Scientist: The target is the small subunit of exodeoxyribonuclease 7 from Propionivibrio: MAKPTSSTPETTPADADIPVADLSFEVALSELERLVRTMEEEQLPLETAIAAYRRGSELLGHCQQLLKEAEHKVQALENGILRDLDAPHGETR

The starting binder is a nanobody, numbered sequentially along its chain: QVQLVESGGGLVQVGGSLRLSCVVSGSVSKILFMGWYRQAPGKRREMVADIFLTGLTLYAGSVKGRFTISRDNAKKTSYLQMNNVKPEDTGVYYCRLQDGEEYWGQGTQVTVSS

Backbone model:
């Protein structure tokens, strides 16, 4: 079932949060770097530190997924080249 | 060309409330991070509150539960609601912005009197 609507237009309404999954790599990395710096330099209360850690894990996972997608695209191009060299049947896939 | 203008500072009694505002002017492509810092006389500038693009807020332990950071992206404005203020909250409060580069405002004075 389709969700009612995306609530993340580019000109977001007041106080609207941007989901981690919608961040570009550069933005997610910047937020992660700032978050880690804050955790290292400030004495955060335990519950706040746990929240920061959880968000950092989400940001890291998102960055890793974007890198994986980029690697997959490069590997698919290379596999097309390698398949031409490897398969005597000459099929392209 | 980007400027941050703080306002809302002033004198407030212990236990009282004050709301600081920071308006961003100039050409800003995307606001990634906004925060508030403060500097008391004779002390180093310290973090008060941060708000991230994803909505995460972080607070210094000394203000958690009393201060609330928020922002209005349409108005390019950050707010710091200061409740139950204490004498140690006295200082110059600076707005901070990051959009790939880092910018600071000129500061607004908050003085807590008993």
């Amino acid at each position: 079932m389709a969700k009612p609507t995306s609530s993340t237009p580019e000109t977001t309404p007041a106080d609207a949060d941007i989901p981690v999954a919608d961040l570009s790599f550069e933005v997610a990395l910047s937020e992660l770097e700032r978050l880690v710096r804050t955790m290292e330099e400030e004495q955060l209360p335990l519950e706040t530190a746990i929240a920061a850690y959880r968000r950092g894990s989400e940001l890291l996972g998102h960055c890793q997924q974007l890198l994986k997608e980029a690697e997959h695209k490069v590997q698919a191009l290379e596999n097309g080249i390698l398949r031409d060299l490897d398969a005597p049947h000459g099929e392209t896939r | 060309q980007v400027q941050l203008v703080e306002s809302g500072g002033g004198l407030v009694q212990v236990g009282g409330s004050l709301r600081l505002s920071c308006v961003v002017s100039g050409s800003v492509s995307k606001i990634l991070f906004m925060g508030w810092y403060r500097q008391a006389p004779g002390k180093r500038r310290e973090m008060v509150a941060d708000i991230f693009l994803t909505g995460l807020t972080l607070y210094a332990g000394s203000v958690k539960g009393r201060f609330t950071i928020s922002r209005d992206n349409a108005k390019k404005t950050s707010y710091l609601q200061m409740n139950n203020v204490k004498p140690e909250d006295t200082g110059v409060y600076y707005c901070r912005l990051q959009d790939g580069e880092e910018y600071w405002g000129q500061g607004t004075q908050v003085t807590v009197s008993s």

Where do they meet?

Colleague: Mainly on a helical face of the target bearing V27, E31, R34, L35, T38 and R55, with flanking loop residues such as I18 and E42. The structures, and every verdict on whether binding rises, falls or holds, are computed rather than measured.

Scientist: The binder's G55, in CDR2, grazes target D17 and R55. Is predicted binding gained or reduced with G55K?

Colleague: Reduced. The design has no reliable pose, so its contacts can't be read. This spot may need glycine's small size or backbone freedom. The starting design remains the current lead.

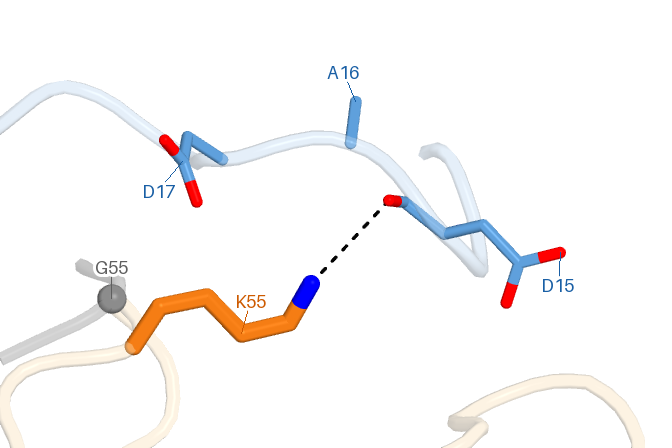
G55K near target D15, A16 and D17, with the old side chain gray, the new one orange and target residues blue. Throughout, dashed lines are the polar contacts of just the one model drawn; only those that persist from model to model count as bonds in the text.

Scientist: Consider L32I in CDR1, where the leucine rests on target V27. Does it raise, lower or preserve predicted binding?

Colleague: Raises it, making this the current lead. The isoleucine lies against target S30 and E31, and binder R96 no longer sits near the like-charged target R37, though binder D72 approaches target D15. Branching closer to the backbone probably fits this helix surface better.

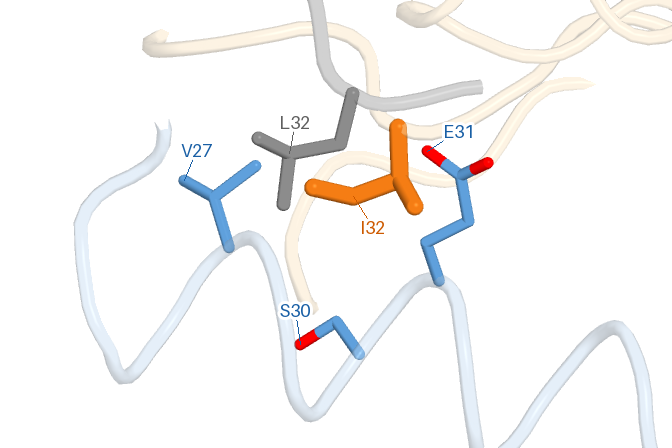
L32I with target V27, S30 and E31.

Scientist: The binder's D50, in CDR2, began with a salt bridge to target R34, but now only brushes R34 and T38. Is the D50S design predicted to bind worse than the current lead?

Colleague: No, far better, so D50S is carried forward. The serine makes no lasting target contact. Target R34 trades its hydrogen bond with binder Y37 for one with Q98, while the backbones of binder M47 and T54 bond to target E42 and E31. Removing a poorly paired charge may let the surrounding interface settle.

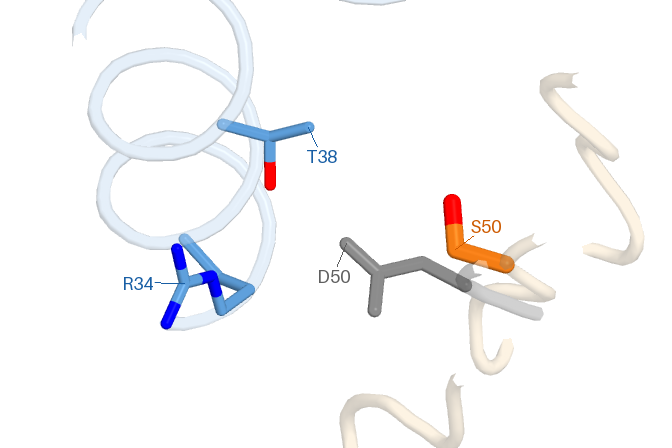
D50S with target R34 and T38.

Scientist: Back to the glycine that skims target D17 and R55. True or false: G55L would boost predicted affinity.

Colleague: False; it drops sharply, with no dependable pose. Since a charged and a hydrophobic side chain both lose here, I infer that the trouble is bulk or backbone geometry.

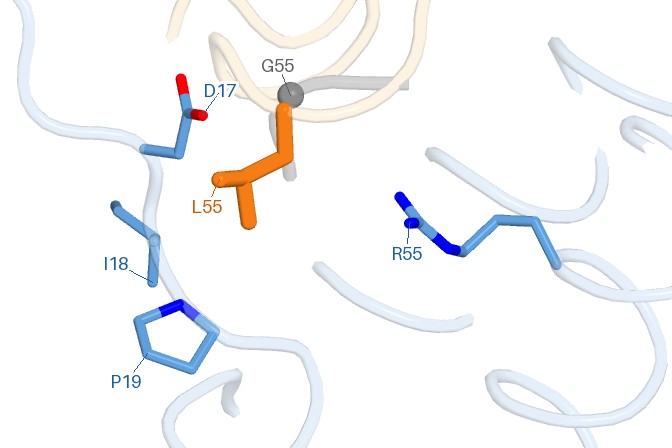
G55L laid onto the earlier design's pose, with target D17, I18, P19 and R55.

Scientist: The binder's Y59, in CDR2, lightly touches target P45 and T48. Does predicted binding survive Y59H intact?

Colleague: Yes, about level, so the current lead stays. Histidine touches the same pair just as lightly, which suggests a peripheral position. Binder R71 and N73 gain hydrogen bonds to the target backbone at A16 and D15, while binder E102 loses a salt bridge to target R34.

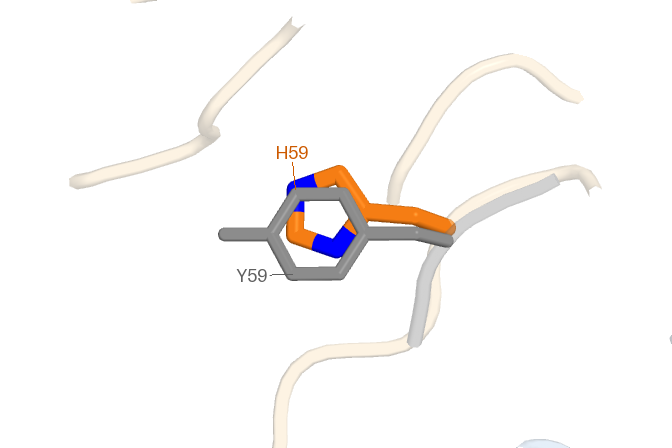
Y59H, with no target residue close enough to be drawn.

Scientist: The binder's T54, in CDR2, nestles against target V20, L23 and E31 and hydrogen-bonds to E31 and R55. Its E102, in CDR3, pairs with target R34. Is predicted binding gained or reduced with T54N+E102Q?

Colleague: Greatly reduced, and no convincing pose emerges. Asparagine may fit threonine's niche poorly, and glutamine gives up the salt bridge's charge, but this design can't separate the two effects.

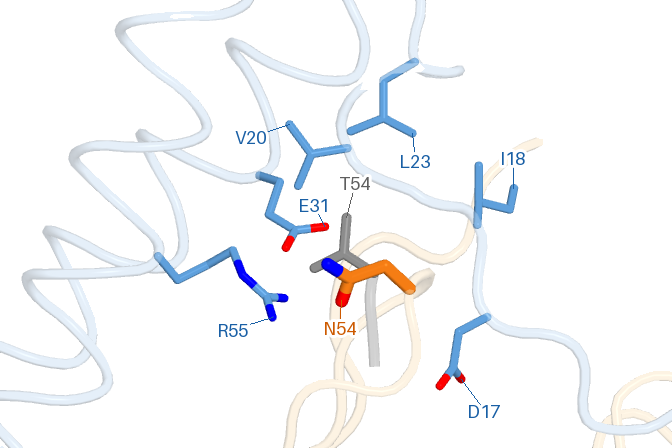
T54N laid onto the earlier design's pose, with target D17, I18, V20, L23, E31 and R55.

Scientist: Consider T54V alone, at that same threonine between target V20, L23, E31 and R55. Does it raise, lower or preserve predicted binding?

Colleague: Lowers it substantially. Valine has nearly the same shape, keeps the packing and hydrogen-bonds through its backbone, but the side-chain bonds to target E31 and R55 vanish. New contacts from binder G55 and R71 to target A16 don't compensate. The hydroxyl appears crucial, probably because it satisfies the charged groups it lies against.

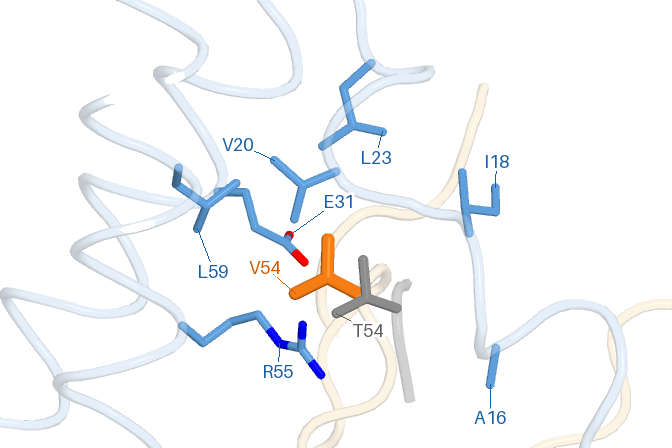
T54V, with the old binder laid onto the new pose, among target A16, I18, V20, L23, E31, R55 and L59.

Scientist: In the current lead, I32 sits against target V27, S30 and E31. Is the reversal, I32L, predicted to bind worse?

Colleague: Yes, much worse. Leucine leaves that patch and merely grazes target R34. The two residues are isomers, so shape is the likely explanation, and the preference for isoleucine holds with D50S present.

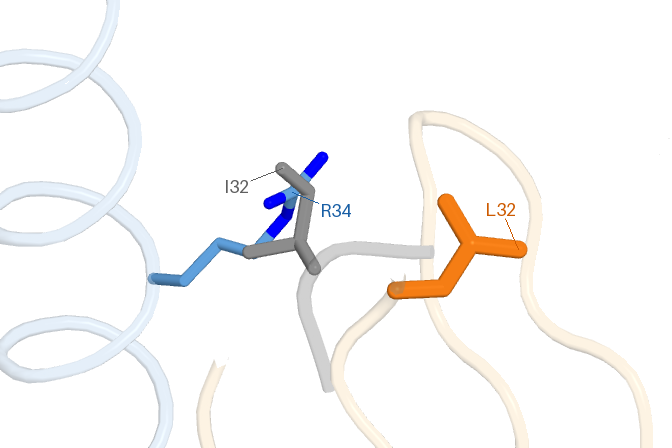
I32L, with the old binder laid onto the new pose, beside target R34.

Scientist: The binder's F33, in CDR1, leans on target R34. True or false: F33W would boost predicted affinity.

Colleague: False; it goes down. Tryptophan still lies against R34, and binder N73 gains contact with target D15. But binder L56 comes off target L35, binder K64 loses a salt bridge to target E47, and binder R96 nears the positive target R37. The larger ring may nudge the whole interface out of place.

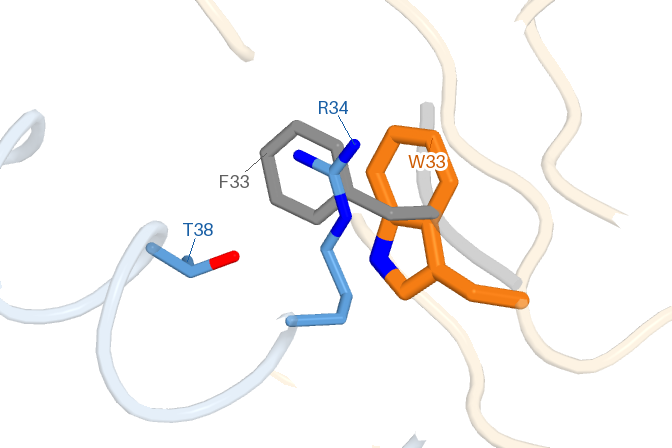
F33W with target R34 and T38.

Scientist: I32 covers target V27, S30 and E31, and T54 both packs and hydrogen-bonds around target E31. Does predicted binding survive I32S+T54A intact?

Colleague: No, it weakens greatly, leaving no trustworthy pose. Serine gives up hydrophobic bulk, and alanine lacks the hydroxyl. Either could be costly, but their shares are unknown.

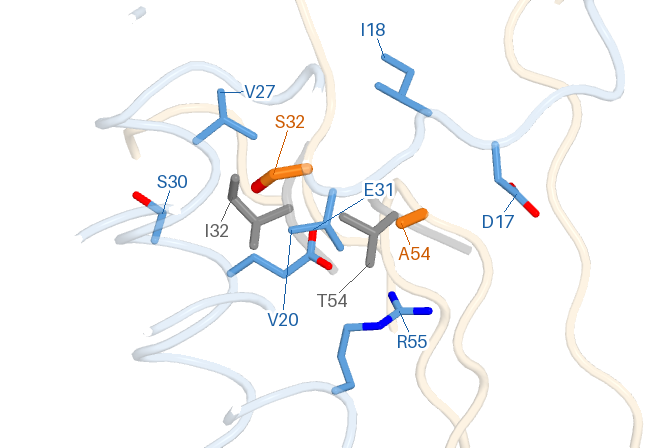
I32S+T54A with target D17, I18, V20, V27, S30, E31 and R55.

Scientist: Is predicted binding gained or reduced with I32A, a single replacement of that isoleucine on target V27, S30 and E31?

Colleague: Reduced by a wide margin. Alanine hardly reaches target E31 and R34. Binder M47 and Q98 lose their hydrogen bonds to target E42 and R34, although binder N73 picks up target D15. Taken with the leucine result, this suggests the position needs both enough bulk and suitable branching.

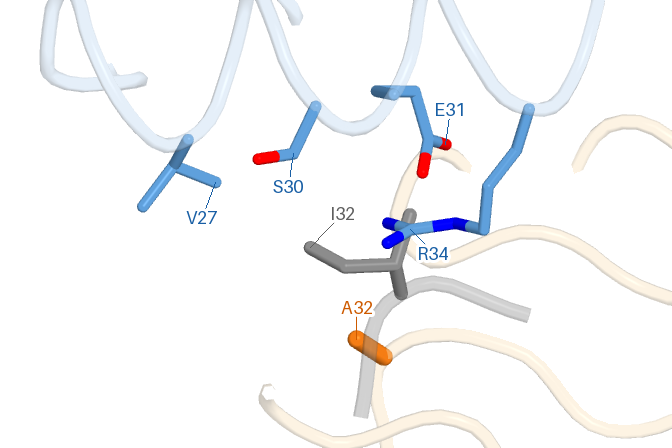
I32A with target V27, S30, E31 and R34.

Scientist: Consider F52Y in CDR2, where the phenylalanine lies across target E31, R34 and L35. Does it raise, lower or preserve predicted binding?

Colleague: Preserves it, and the current lead is unchanged. Tyrosine keeps those contacts and adds a hydrogen bond to target T38. That bond may only repay the cost of taking the hydroxyl out of water.

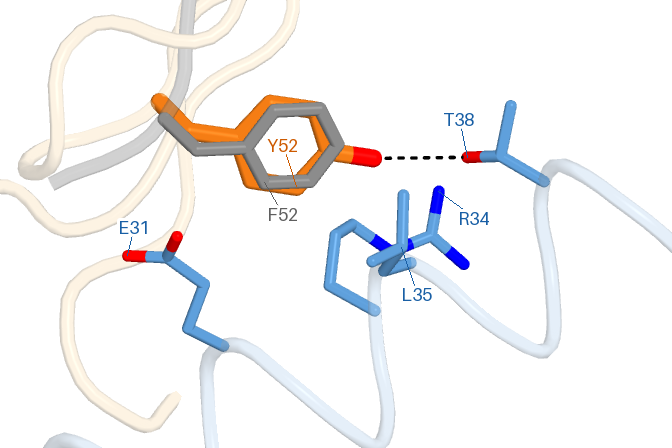
F52Y with target E31, R34, L35 and T38.

Scientist: The binder's L53, in CDR2, rests on target I18, and its backbone hydrogen-bonds to the I18 backbone and to E31. Is the L53V design predicted to bind worse than the current lead?

Colleague: No, they're comparable, so leucine stays. Valine retains the packing and backbone pairing with I18, though the bond to E31 goes, as does binder E102's salt bridge to target R34. Backbone pairing needs no particular side chain, which may explain the tolerance.

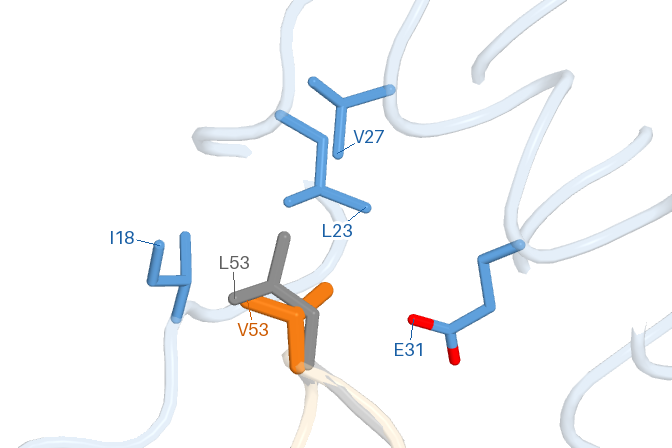
L53V with target I18, L23, V27 and E31.

Scientist: The binder's L58, in CDR2, is seated against target T48 and A52. True or false: L58Y would boost predicted affinity.

Colleague: False; it falls steeply, and the pose becomes uncertain. A long, rigid ring with a polar tip probably can't fit where leucine meets these small helix residues.

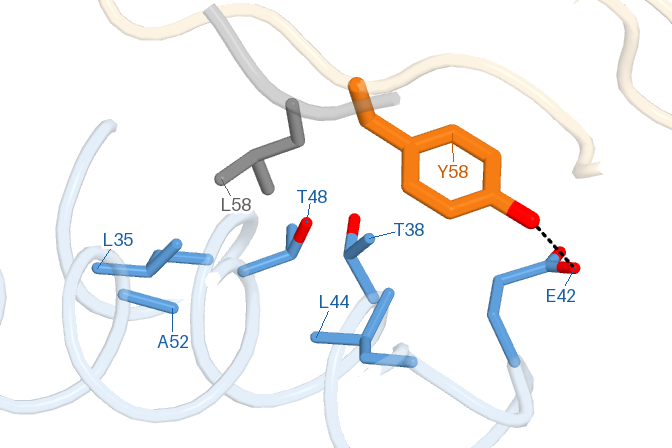
L58Y with target L35, T38, E42, L44, T48 and A52.

Scientist: In CDR3, Q98 hydrogen-bonds to target R34, while G100 has no consistent target contact. Does predicted binding survive Q98T+G100D intact?

Colleague: Yes, and it improves, so both replacements enter the current lead. Threonine packs against R34 in place of the hydrogen bond, and binder D72 gains a backbone bond to target D15. Aspartate makes no stable contact, though its charge might suit target R34 and R37 from a distance. Neither replacement can be credited alone.

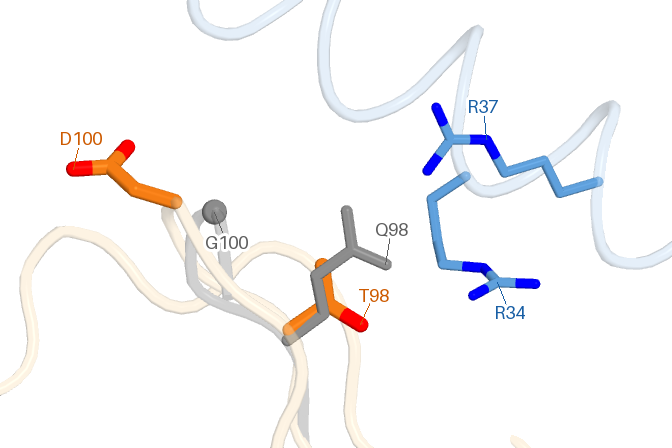
Q98T+G100D with target R34 and R37.

Scientist: F33 still leans on target R34. Is predicted binding gained or reduced with F33G?

Colleague: Heavily reduced. Glycine scarcely touches R34. Binder K30 also leaves target V27, and binder M47 and N73 lose backbone hydrogen bonds to target E42 and A14. Given the tryptophan result, a ring of phenylalanine's size seems to brace the arginine while keeping the wider interface aligned.

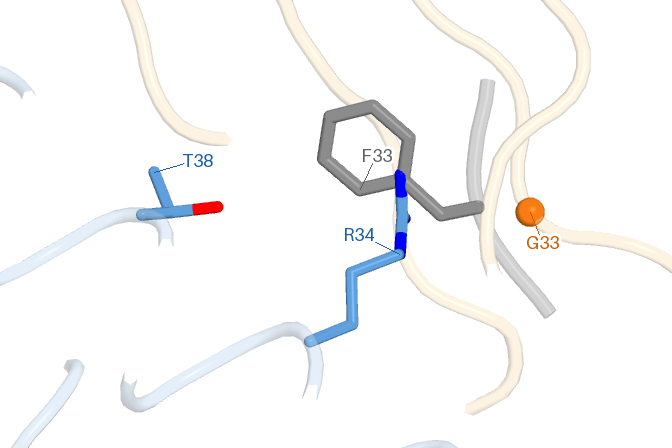
F33G with target R34 and T38.

Scientist: Which design comes out best overall?

Colleague: The one carrying L32I+D50S+Q98T+G100D. It is predicted to bind far better than the start, with a confidently modelled interface: QVQLVESGGGLVQVGGSLRLSCVVSGSVSKIIFMGWYRQAPGKRREMVASIFLTGLTLYAGSVKGRFTISRDNAKKTSYLQMNNVKPEDTGVYYCRLTDDEEYWGQGTQVTVSS

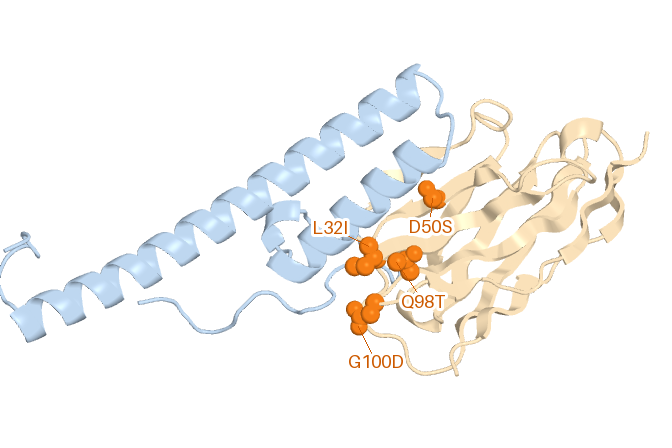
The whole final complex, with the target pale blue, the binder pale orange and the side chains that differ from the start as orange spheres.

Scientist: So what does this target want from a binder?

Colleague: The predictions favor closely sized side chains around target E31 and R34. On the binder, that means isoleucine at 32 against the helix, phenylalanine at 33 against R34, and phenylalanine or tyrosine at 52 across E31, R34 and L35. Position 54 calls for threonine, which packs against target V20 and L23 while offering a hydroxyl to E31 and R55. Glycine is preferred at 55 and leucine at 58. Position 53 accepts leucine or valine against target I18, and 59 tolerates histidine.

The predictions also favor serine over aspartate at binder position 50, despite the nearby target arginine, and T98 with D100 as a pair. They argue against adding bulk at 33, 55 or 58, stripping the side chain at 32 or 33, returning to leucine at 32, and losing the hydroxyl at 54.